# Editing a minibinder against a riboflavin biosynthesis intermediates N-glycosidase

The target was a riboflavin biosynthesis intermediates N-glycosidase, represented by a sequence that may cover only one domain of the protein.

Target sequence: MSYDLMVFEPEAAPKNHDAFMGWYFTLTKWNDGPYDDPARTSARLHAWVREMQRTFPDMNSPEAEIHLKDDEGVLGDYTIGRQFIYAGFAWSKAVAAAGEAERLAKLHGVGLFDVSSDREEVWLPVNGTLELAHQKRARFFKRLSRLLRGR

Starting design, a 78-residue minibinder: MDEDMDPEDRERFERLQEEYERLKRKFAEGEGSEEVVREMERMQEELEKLAPGHGREFRILLVRVRKLYHRFRARLAR

Predicted structure:
């Protein structure tokens, strides 16, 4: 099992959550390749992935075999689109990967989508930080008026 | 509970997850046969039927399988 996230150019992304999810589903059909060339993405995303790979080396690089012997979970699986990067990490490294991804998203001014979260949180850069822009609506309190065992 | 999947569909999903991990290892080892591509096409078709109306795990697995399929296809095109 892996922990997935996506960073993206804020200006390319829809601001409404339903529209954002539609955009994400379109991007992840993987029909606008190649996805292995950092030169195809923006300068900010290129900087993000270059620095991210210092801590979580690229699983798809020749150097990846060096890391399997020590800690196979250290590798990241990077897929680099024109205005987004989809990244996957070992579940055992999820907290560390999320922290570094967030730190670098703040530093480079890119958006962050927590793909693996039930809440579908989307964070945007604001003045050197990340602010929650939108997420999946919480339907529990609006739809369920009683608990199953309370019937 | 947080998933609308019956036990049989969950069992199928878990087998597809294991199969994905196996094919991912094969890709890392340099494999790239037409047989593998056909296997992945079947996986995609199955996941496309399962992902609508189910939780995020099904969506994420479909996204990952599509990505790996793209990588196998690119390898064979060379």
């Amino acid at each position: 099992m892996s922990y997935d996230l996506m960073v993206f150019e804020p200006e390319a992304a829809p601001k409404n959550h339903d529209a954002f999810m539609g955009w994400y589903f379109t991007l992840t059909k993987w029909n606008d390749g190649p996805y292995d060339d950092p030169a195809r993405t923006s300068a900010r995303l290129h900087a993000w992935v270059r620095e991210m790979q210092r801590t979580f080396p690229d699983m798809n690089s020749p150097e990846a075999e060096i890391h399997l012997k020590d800690d196979e979970g250290v590798l990241g699986d990077y897929t680099i689109g024109r205005q987004f990067i989809y990244a996957g990490f070992a579940w055992s490294k999820a907290v560390a990967a999320a922290g570094e991804a967030e730190r670098l998203a703040k530093l480079h001014g890119v958006g962050l989508f927590d793909v693996s979260s039930d809440r579908e949180e989307v964070w945007l850069p604001v003045n050197g930080t990340l602010e929650l822009a939108h997420q999946k609506r919480a339907r529990f309190f609006k739809r369920l008026s009683r608990l199953l065992r309370g019937r | 509970m947080d998933e609308d999947m019956d036990p049989e569909d969950r069992e199928r999903f878990e087998r597809l997850q294991e199969e994905y991990e196996r094919l991912k290892r094969k890709f890392a080892e340099g494999e790239g046969s037409e047989e593998v591509v056909r296997e992945m096409e079947r996986m995609q078709e199955e996941l496309e039927k399962l992902a609508p109306g189910h939780g995020r795990e099904f969506r994420i697995l479909l996204v990952r399988v599509r990505k790996l399929y793209h990588r196998f296809r690119a390898r064979l095109a060379r």

The site combined helix, strand and loop. It included the target's aromatic residues F25, W30, Y35 and Y86, acidic D4 and D77 on strands, the loop from V115 to E120, and the N-terminus. The starting binder met this surface mainly with its third helix, while its first helix lay near the edge.

All structures and outcomes here were computed, so any statement about binding reflects the predicted quality of an interface and rests on no experiment. Each mutant was made from the best design so far and compared with it. Edits always refer to binder positions.

## Mutant 1: R56K

R56K, in helix 3, came out behind the starting design in the prediction and was dropped. The arginine had hydrogen-bonded to the backbone of target S116, packed against S116 and D118, and formed a salt bridge with D118. Lysine kept all of these, so the contacts did not explain the setback. Its compact amino group may have fitted the loop less well than arginine's broad, flat tip.

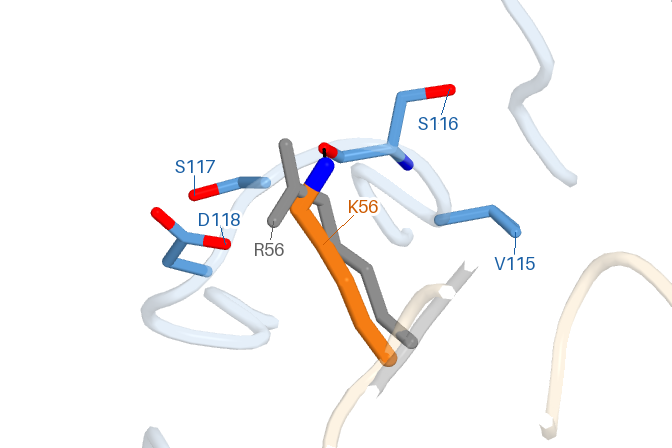
R56K beside target V115, S116, S117 and D118, with the old side chain in gray, the new one in orange and target residues in blue. Throughout, dashed lines are the polar contacts of just the one model drawn; the description keeps to bonds found in a majority of the models.

## Mutant 2: I60N + K67W

I60N + K67W, both in helix 3, gave a far poorer predicted binder and was discarded. Binder I60 had rested on target V115, while K67 had lain against target W30 and T79 and paired with D77. The mutant could not be placed reliably on the target. One edit made a hydrophobic side chain polar and the other replaced a flexible cation with a bulky ring, so either could have been responsible.

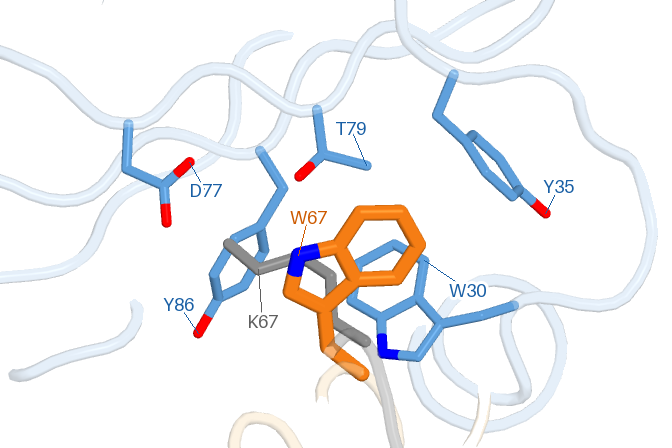
K67W with target W30, Y35, D77, T79 and Y86.

## Mutant 3: Q17D

With Q17D, in helix 1, the design was predicted to bind more tightly, and it became the best design so far. The glutamine had made no lasting contact, and the aspartate only grazed target M1. A negative charge might suit the neighborhood of the target's N-terminus, but so faint a contact left the gain largely unexplained.

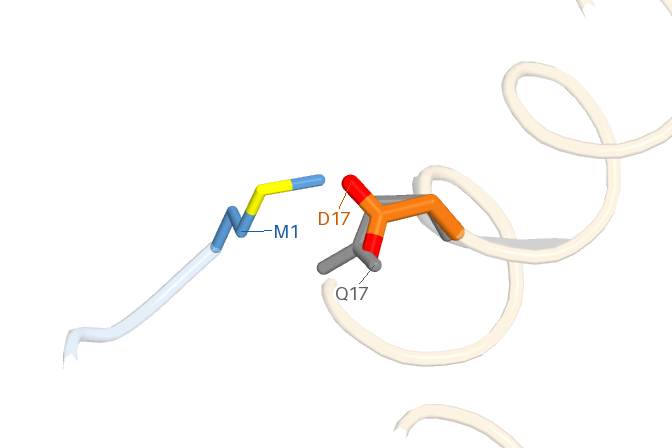
Q17D and target M1.

## Mutant 4: A28R + H70Y

A28R + H70Y came out ahead in the prediction, and both edits were carried forward. In helix 1, alanine had not engaged the target, whereas R28 reached target M59 and formed a salt bridge with E72. Binder K24 also settled against M59. In helix 3, Y70 packed on target W30 and Y35 as the histidine had, perhaps covering those aromatics better with its larger ring. The gain could not be divided between the edits.

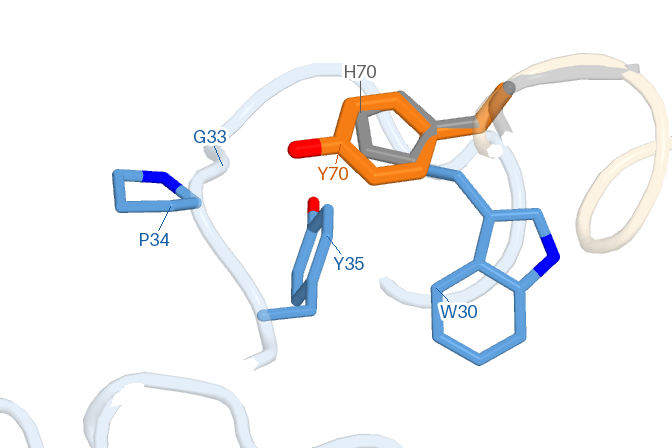
H70Y with target W30, G33, P34 and Y35.

## Mutant 5: R56H

R56H left predicted binding about the same and was not adopted. Histidine preserved the hydrogen bond to the backbone of target S116 and the packing on D118, but lost arginine's contact with S117. Binder I60 picked up target S116, while K24 left target M59. Histidine is usually uncharged, so its doing better than lysine suggested that a flat, hydrogen-bonding group mattered more here than charge.

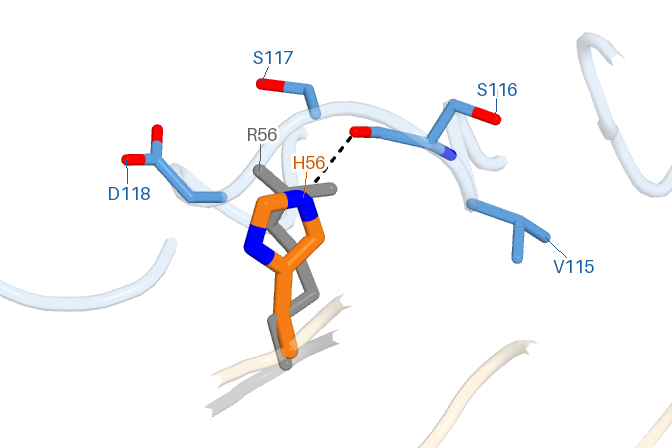
R56H against the target loop of V115, S116, S117 and D118.

## Mutant 6: D4W

Placing D4W in the binder's opening loop made no real difference to the prediction, and the aspartate stayed. It had formed a salt bridge with target R139, whereas tryptophan found no stable partner. An ion pair on a flexible, exposed segment competes with water, which may be why this one was dispensable.

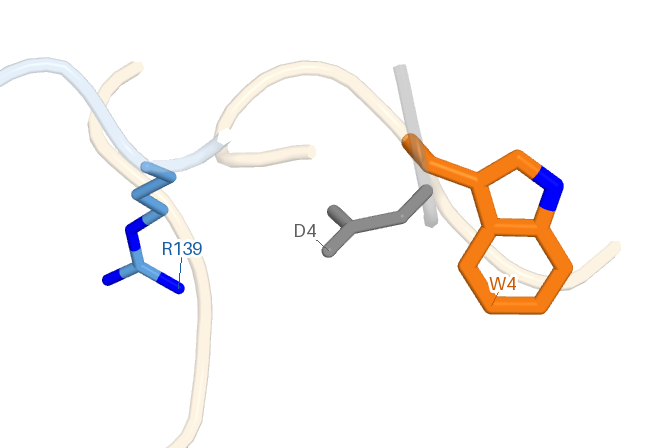
Binder edit D4W and target R139.

## Mutant 7: R66V

The helix 3 mutant R66V was predicted to bind more weakly and was set aside. Arginine had leaned on target K29, and valine touched W30 instead. This exchange did not clearly account for the loss. One possibility was that valine, which branches close to the backbone, sat awkwardly in this part of the helix.

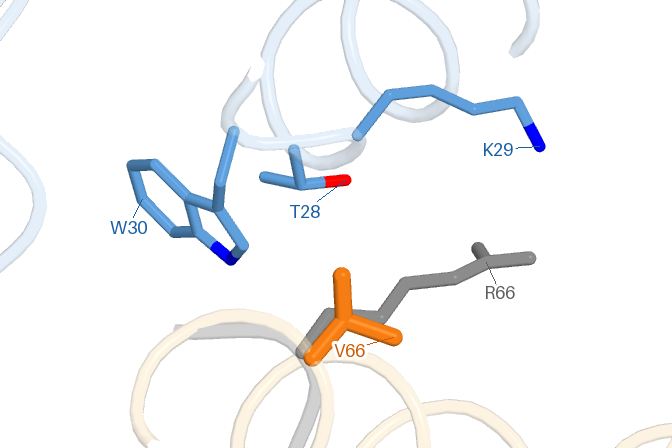
R66V near target T28, K29 and W30.

## Mutant 8: F13L + R28Q

F13L + R28Q, both in helix 1, finished level with the best design so far in the prediction, and neither was kept. Leucine lost the phenylalanine's contact with target M1, although binder D17 now packed there. Glutamine stayed on target M59 but gave up the salt bridge with E72. Neither the ring nor the ion pair appeared essential, unless the changes offset each other.

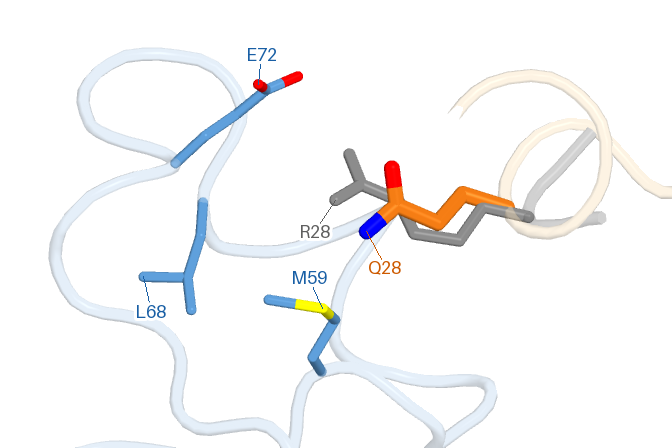
R28Q with target M59, L68 and E72.

## Mutant 9: R56V

R56V was a poorer predicted binder, so arginine remained. Valine touched target S116 but could not hydrogen-bond to its backbone through the side chain, and the packing on S117 and D118 disappeared.

Other contacts shifted too. Binder A51 met target F25, and R59 gained target M21 and a hydrogen bond to the V115 backbone. Meanwhile, binder K24 left target M59, R28 lost its salt bridge with target E72, and R64 lost its bond to the target S2 backbone. A short, nonpolar side chain seemed unable to hold this polar loop as arginine had.

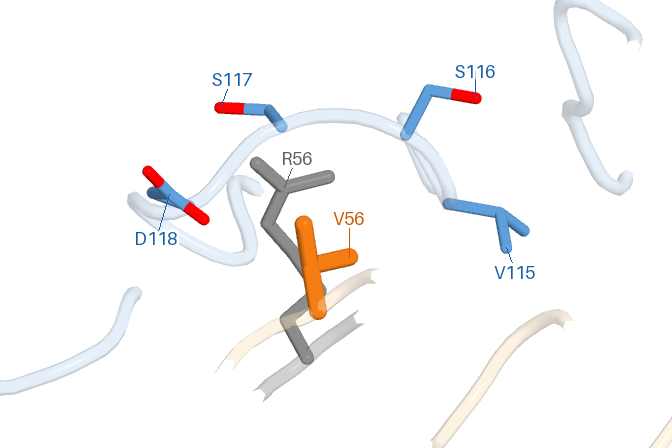
R56V beside target V115, S116, S117 and D118.

## Mutant 10: R64E

The charge reversal R64E, in helix 3, was predicted to bind more tightly and became the best design so far. Arginine had formed a salt bridge with target D4 and hydrogen-bonded to target S2, including its backbone. Glutamate kept the bonds to S2 and packed on target M1 and D4, despite bringing a like charge close to D4.

Binder D17 and E57 also packed on target M1, and D17 hydrogen-bonded to its backbone, while K24 lost target M59. A closer hold on the target's N-terminus, whose amino and backbone NH groups can suit carboxylates, probably outweighed the lost salt bridge.

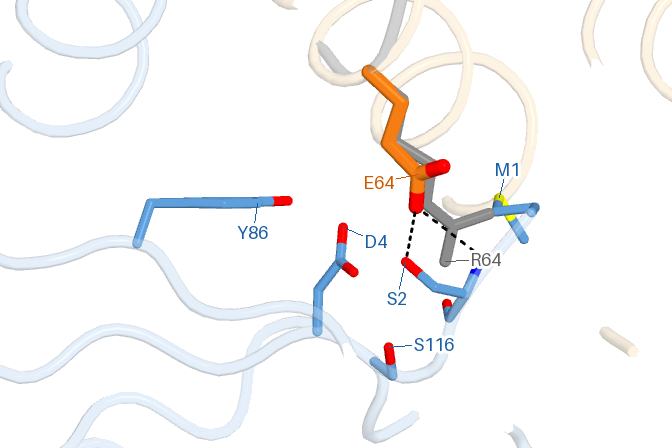
R64E among target M1, S2, D4, Y86 and S116.

## Mutant 11: I60V

Predicted binding was essentially unchanged by I60V, which was not carried forward. Valine packed on target M1 and V115 just as isoleucine had, although binder D17 lost its packing on M1. This hydrophobic patch apparently accepted a similar branched side chain one carbon smaller.

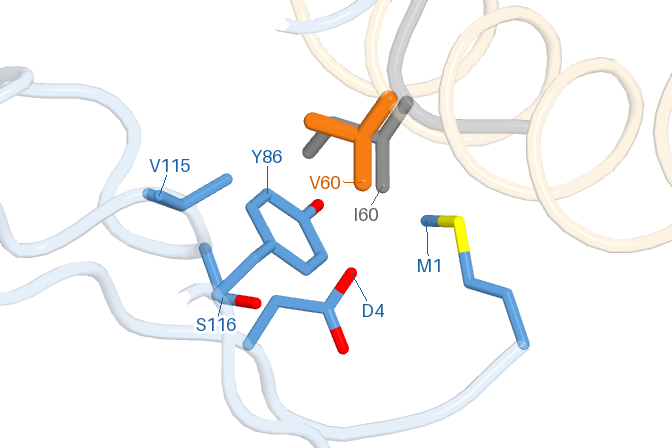
I60V with target M1, D4, Y86, V115 and S116.

## Mutant 12: R56H

R56H, now made alongside E64, again came out level in the prediction, and arginine was retained. Histidine lost the salt bridge with target D118 but still packed on S117 and D118. It hydrogen-bonded to the backbones of target V115 and S117 in place of S116, and binder I60 gained a contact with S116. These alternative bonds plausibly compensated for the missing charge.

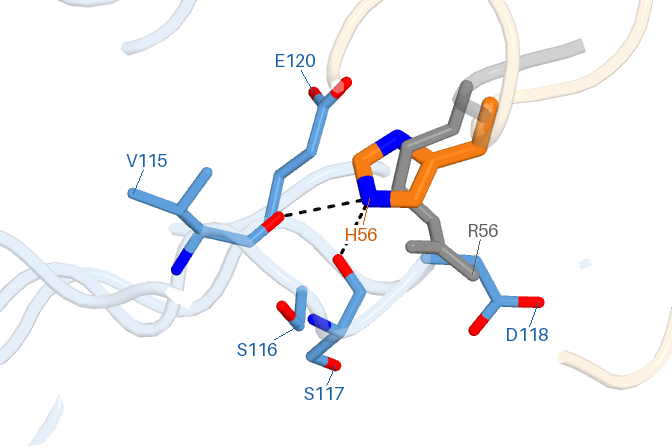
R56H with target V115, S116, S117, D118 and E120.

## Mutant 13: F13I + I60W

F13I + I60W fell far behind in the prediction and was rejected. In helix 1, I13 lost the phenylalanine's contact with target M1. In helix 3, W60 stayed on M1 and hydrogen-bonded to target D4, but no longer packed on V115. Binder D17 and E21 both lost their bonds to the M1 backbone, and D17 its packing as well.

Since leucine had been tolerated at position 13, crowding of the target's N-terminus by tryptophan was the likelier cause, though neither edit was tested alone.

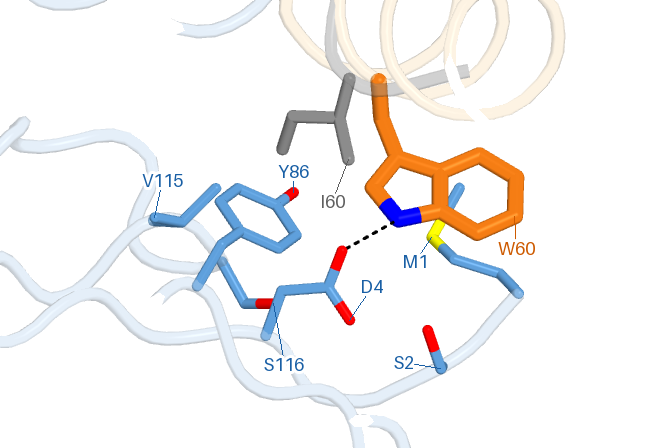
I60W among target M1, S2, D4, Y86, V115 and S116.

## Mutant 14: V63I + K67I

The helix 3 pair V63I + K67I was predicted to bind far more weakly, and both edits were dropped. V63 had nestled among target T28, W30 and Y86, with a backbone hydrogen bond to W30. K67 had packed on target W30 and T79 and paired with D77. No dependable binding pose emerged for the mutant. An extra carbon may have overfilled the space at position 63, or losing the charge at 67 may have been decisive.

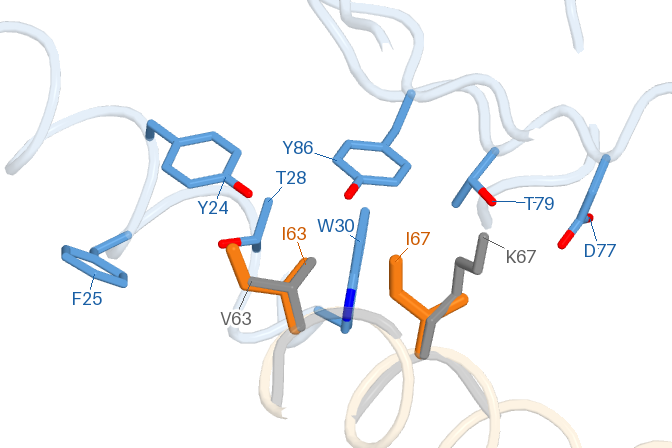
V63I and K67I laid onto the earlier design's pose, with target Y24, F25, T28, W30, D77, T79 and Y86.

## Mutant 15: R56H + R66S

R56H + R66S was neither a better nor a poorer predicted binder, and the best design so far stood. H56 lacked the salt bridge to target D118 but hydrogen-bonded along the backbone from V115 to S117, and binder I60 again gained target S116. R66 had only brushed target T28, K29 and W30, and serine still brushed T28 and W30. Arginine thus seemed unnecessary at position 66, and the earlier loss may have been particular to valine.

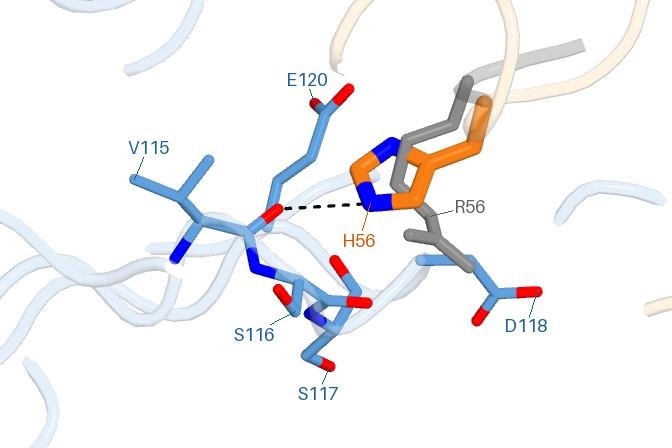
R56H beside target V115, S116, S117, D118 and E120.

## Mutant 16: I60V + R71E

Combining I60V + R71E in helix 3 produced a much poorer predicted binder, which was not kept. R71 had formed a salt bridge with target D77 and hydrogen bonds to T79 and the Y78 backbone, all of which glutamate lost. V60 held target M1 but not V115, and binder K67 slipped off target T79. New contacts from binder R59 to target E120 and from R66 to the target F25 backbone did not compensate.

Because I60V alone had been neutral, R71E was the probable cause, replacing a hydrogen-bond donor with a charge that target D77 would repel.

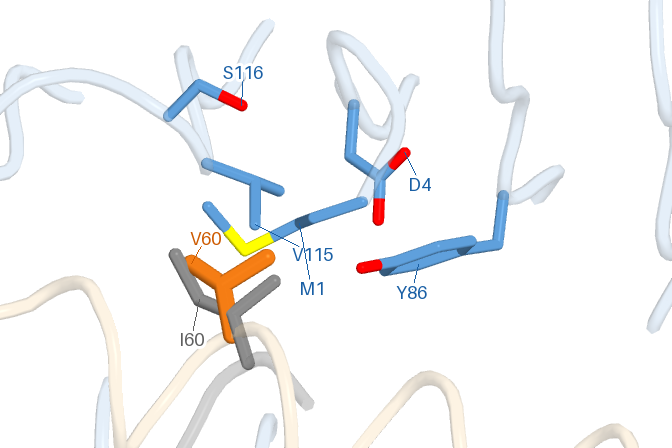
I60V near target M1, D4, Y86, V115 and S116.

## Mutant 17: D4G + E57D

D4G + E57D was predicted to bind about as well as the best design so far and was not adopted. In the opening loop, binder D4 had by now only a marginal contact with target R139, and glycine had none. In helix 3, D57 stayed on target M1 without glutamate's close approach to the like-charged D118. Relieving that possible repulsion brought no net benefit in this pair.

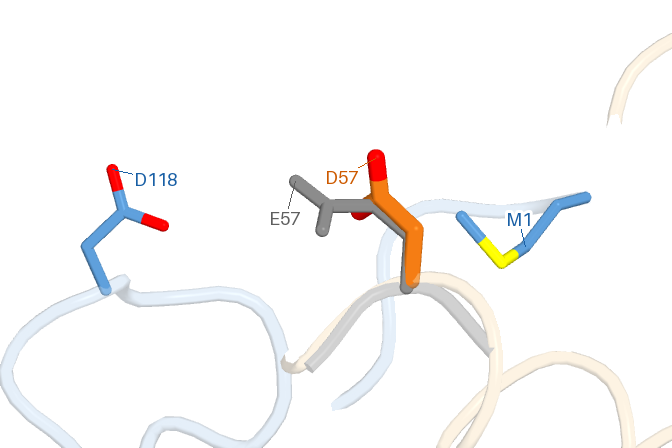
E57D with target M1 and D118.

## Mutant 18: F27Y

The prediction hardly moved with F27Y, in helix 1, so phenylalanine stayed. It had made no consistent contact, and tyrosine just reached target N60. A hydroxyl added at the rim, where it could remain in water, would be expected to matter little.

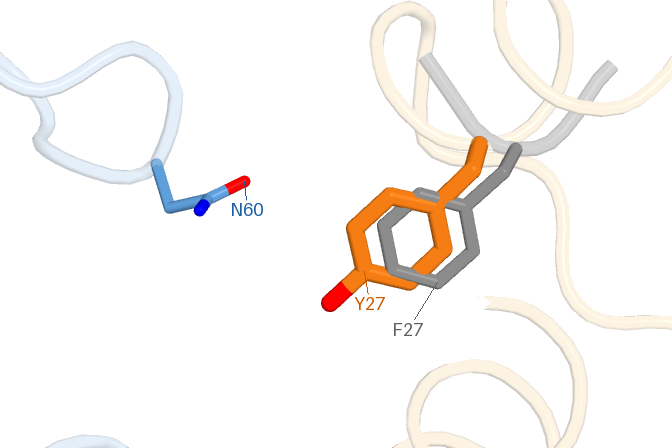
F27Y and target N60.

## Mutant 19: D6S

D6S, in the opening loop, came out even in the prediction and was left out. Neither aspartate nor serine engaged the target, consistent with a position outside the interface.

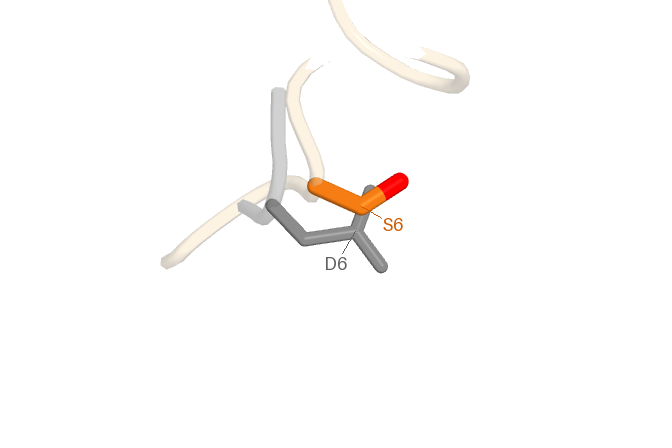
D6S, with no target residue close enough to be drawn.

## The final design

The best design overall was mutant 10, carrying Q17D + A28R + R64E + H70Y. It was predicted to bind far more tightly than the starting design, and its interface was modelled with confidence.

Final sequence: MDEDMDPEDRERFERLDEEYERLKRKFREGEGSEEVVREMERMQEELEKLAPGHGREFRILLVEVRKLYYRFRARLAR

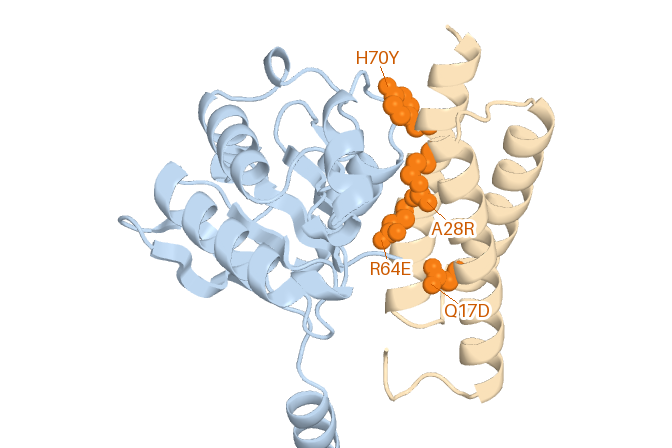
The whole final complex, with the target in pale blue, the binder in pale orange and side chains that differ from the start as orange spheres.

## What this target wants from a binder

The predictions favored an interface carried by helix 3. At its center, binder position 60 suited isoleucine or valine against target M1 and V115, with V63 among target T28, W30 and Y86 and Y70 on target W30 and Y35. Beside these, positively charged K67 and R71 faced target D77 and T79. Position 56 suited arginine or histidine along the target loop from V115 to D118, while binder R59, never edited, paired with target E120.

Around the target's N-terminus the predictions favored acidic side chains, with binder D17 and E64 joined by the original E21 and E57. Binder R28 reached target E72 but appeared replaceable, and the opening loop seemed to contribute little.

The predictions argued against lysine or valine at binder position 56, valine at 66 and a negative charge at 71. They also cautioned against asparagine or tryptophan at 60, a larger residue at 63 and a hydrophobic replacement at 67, although each of those was seen only in combination with another edit.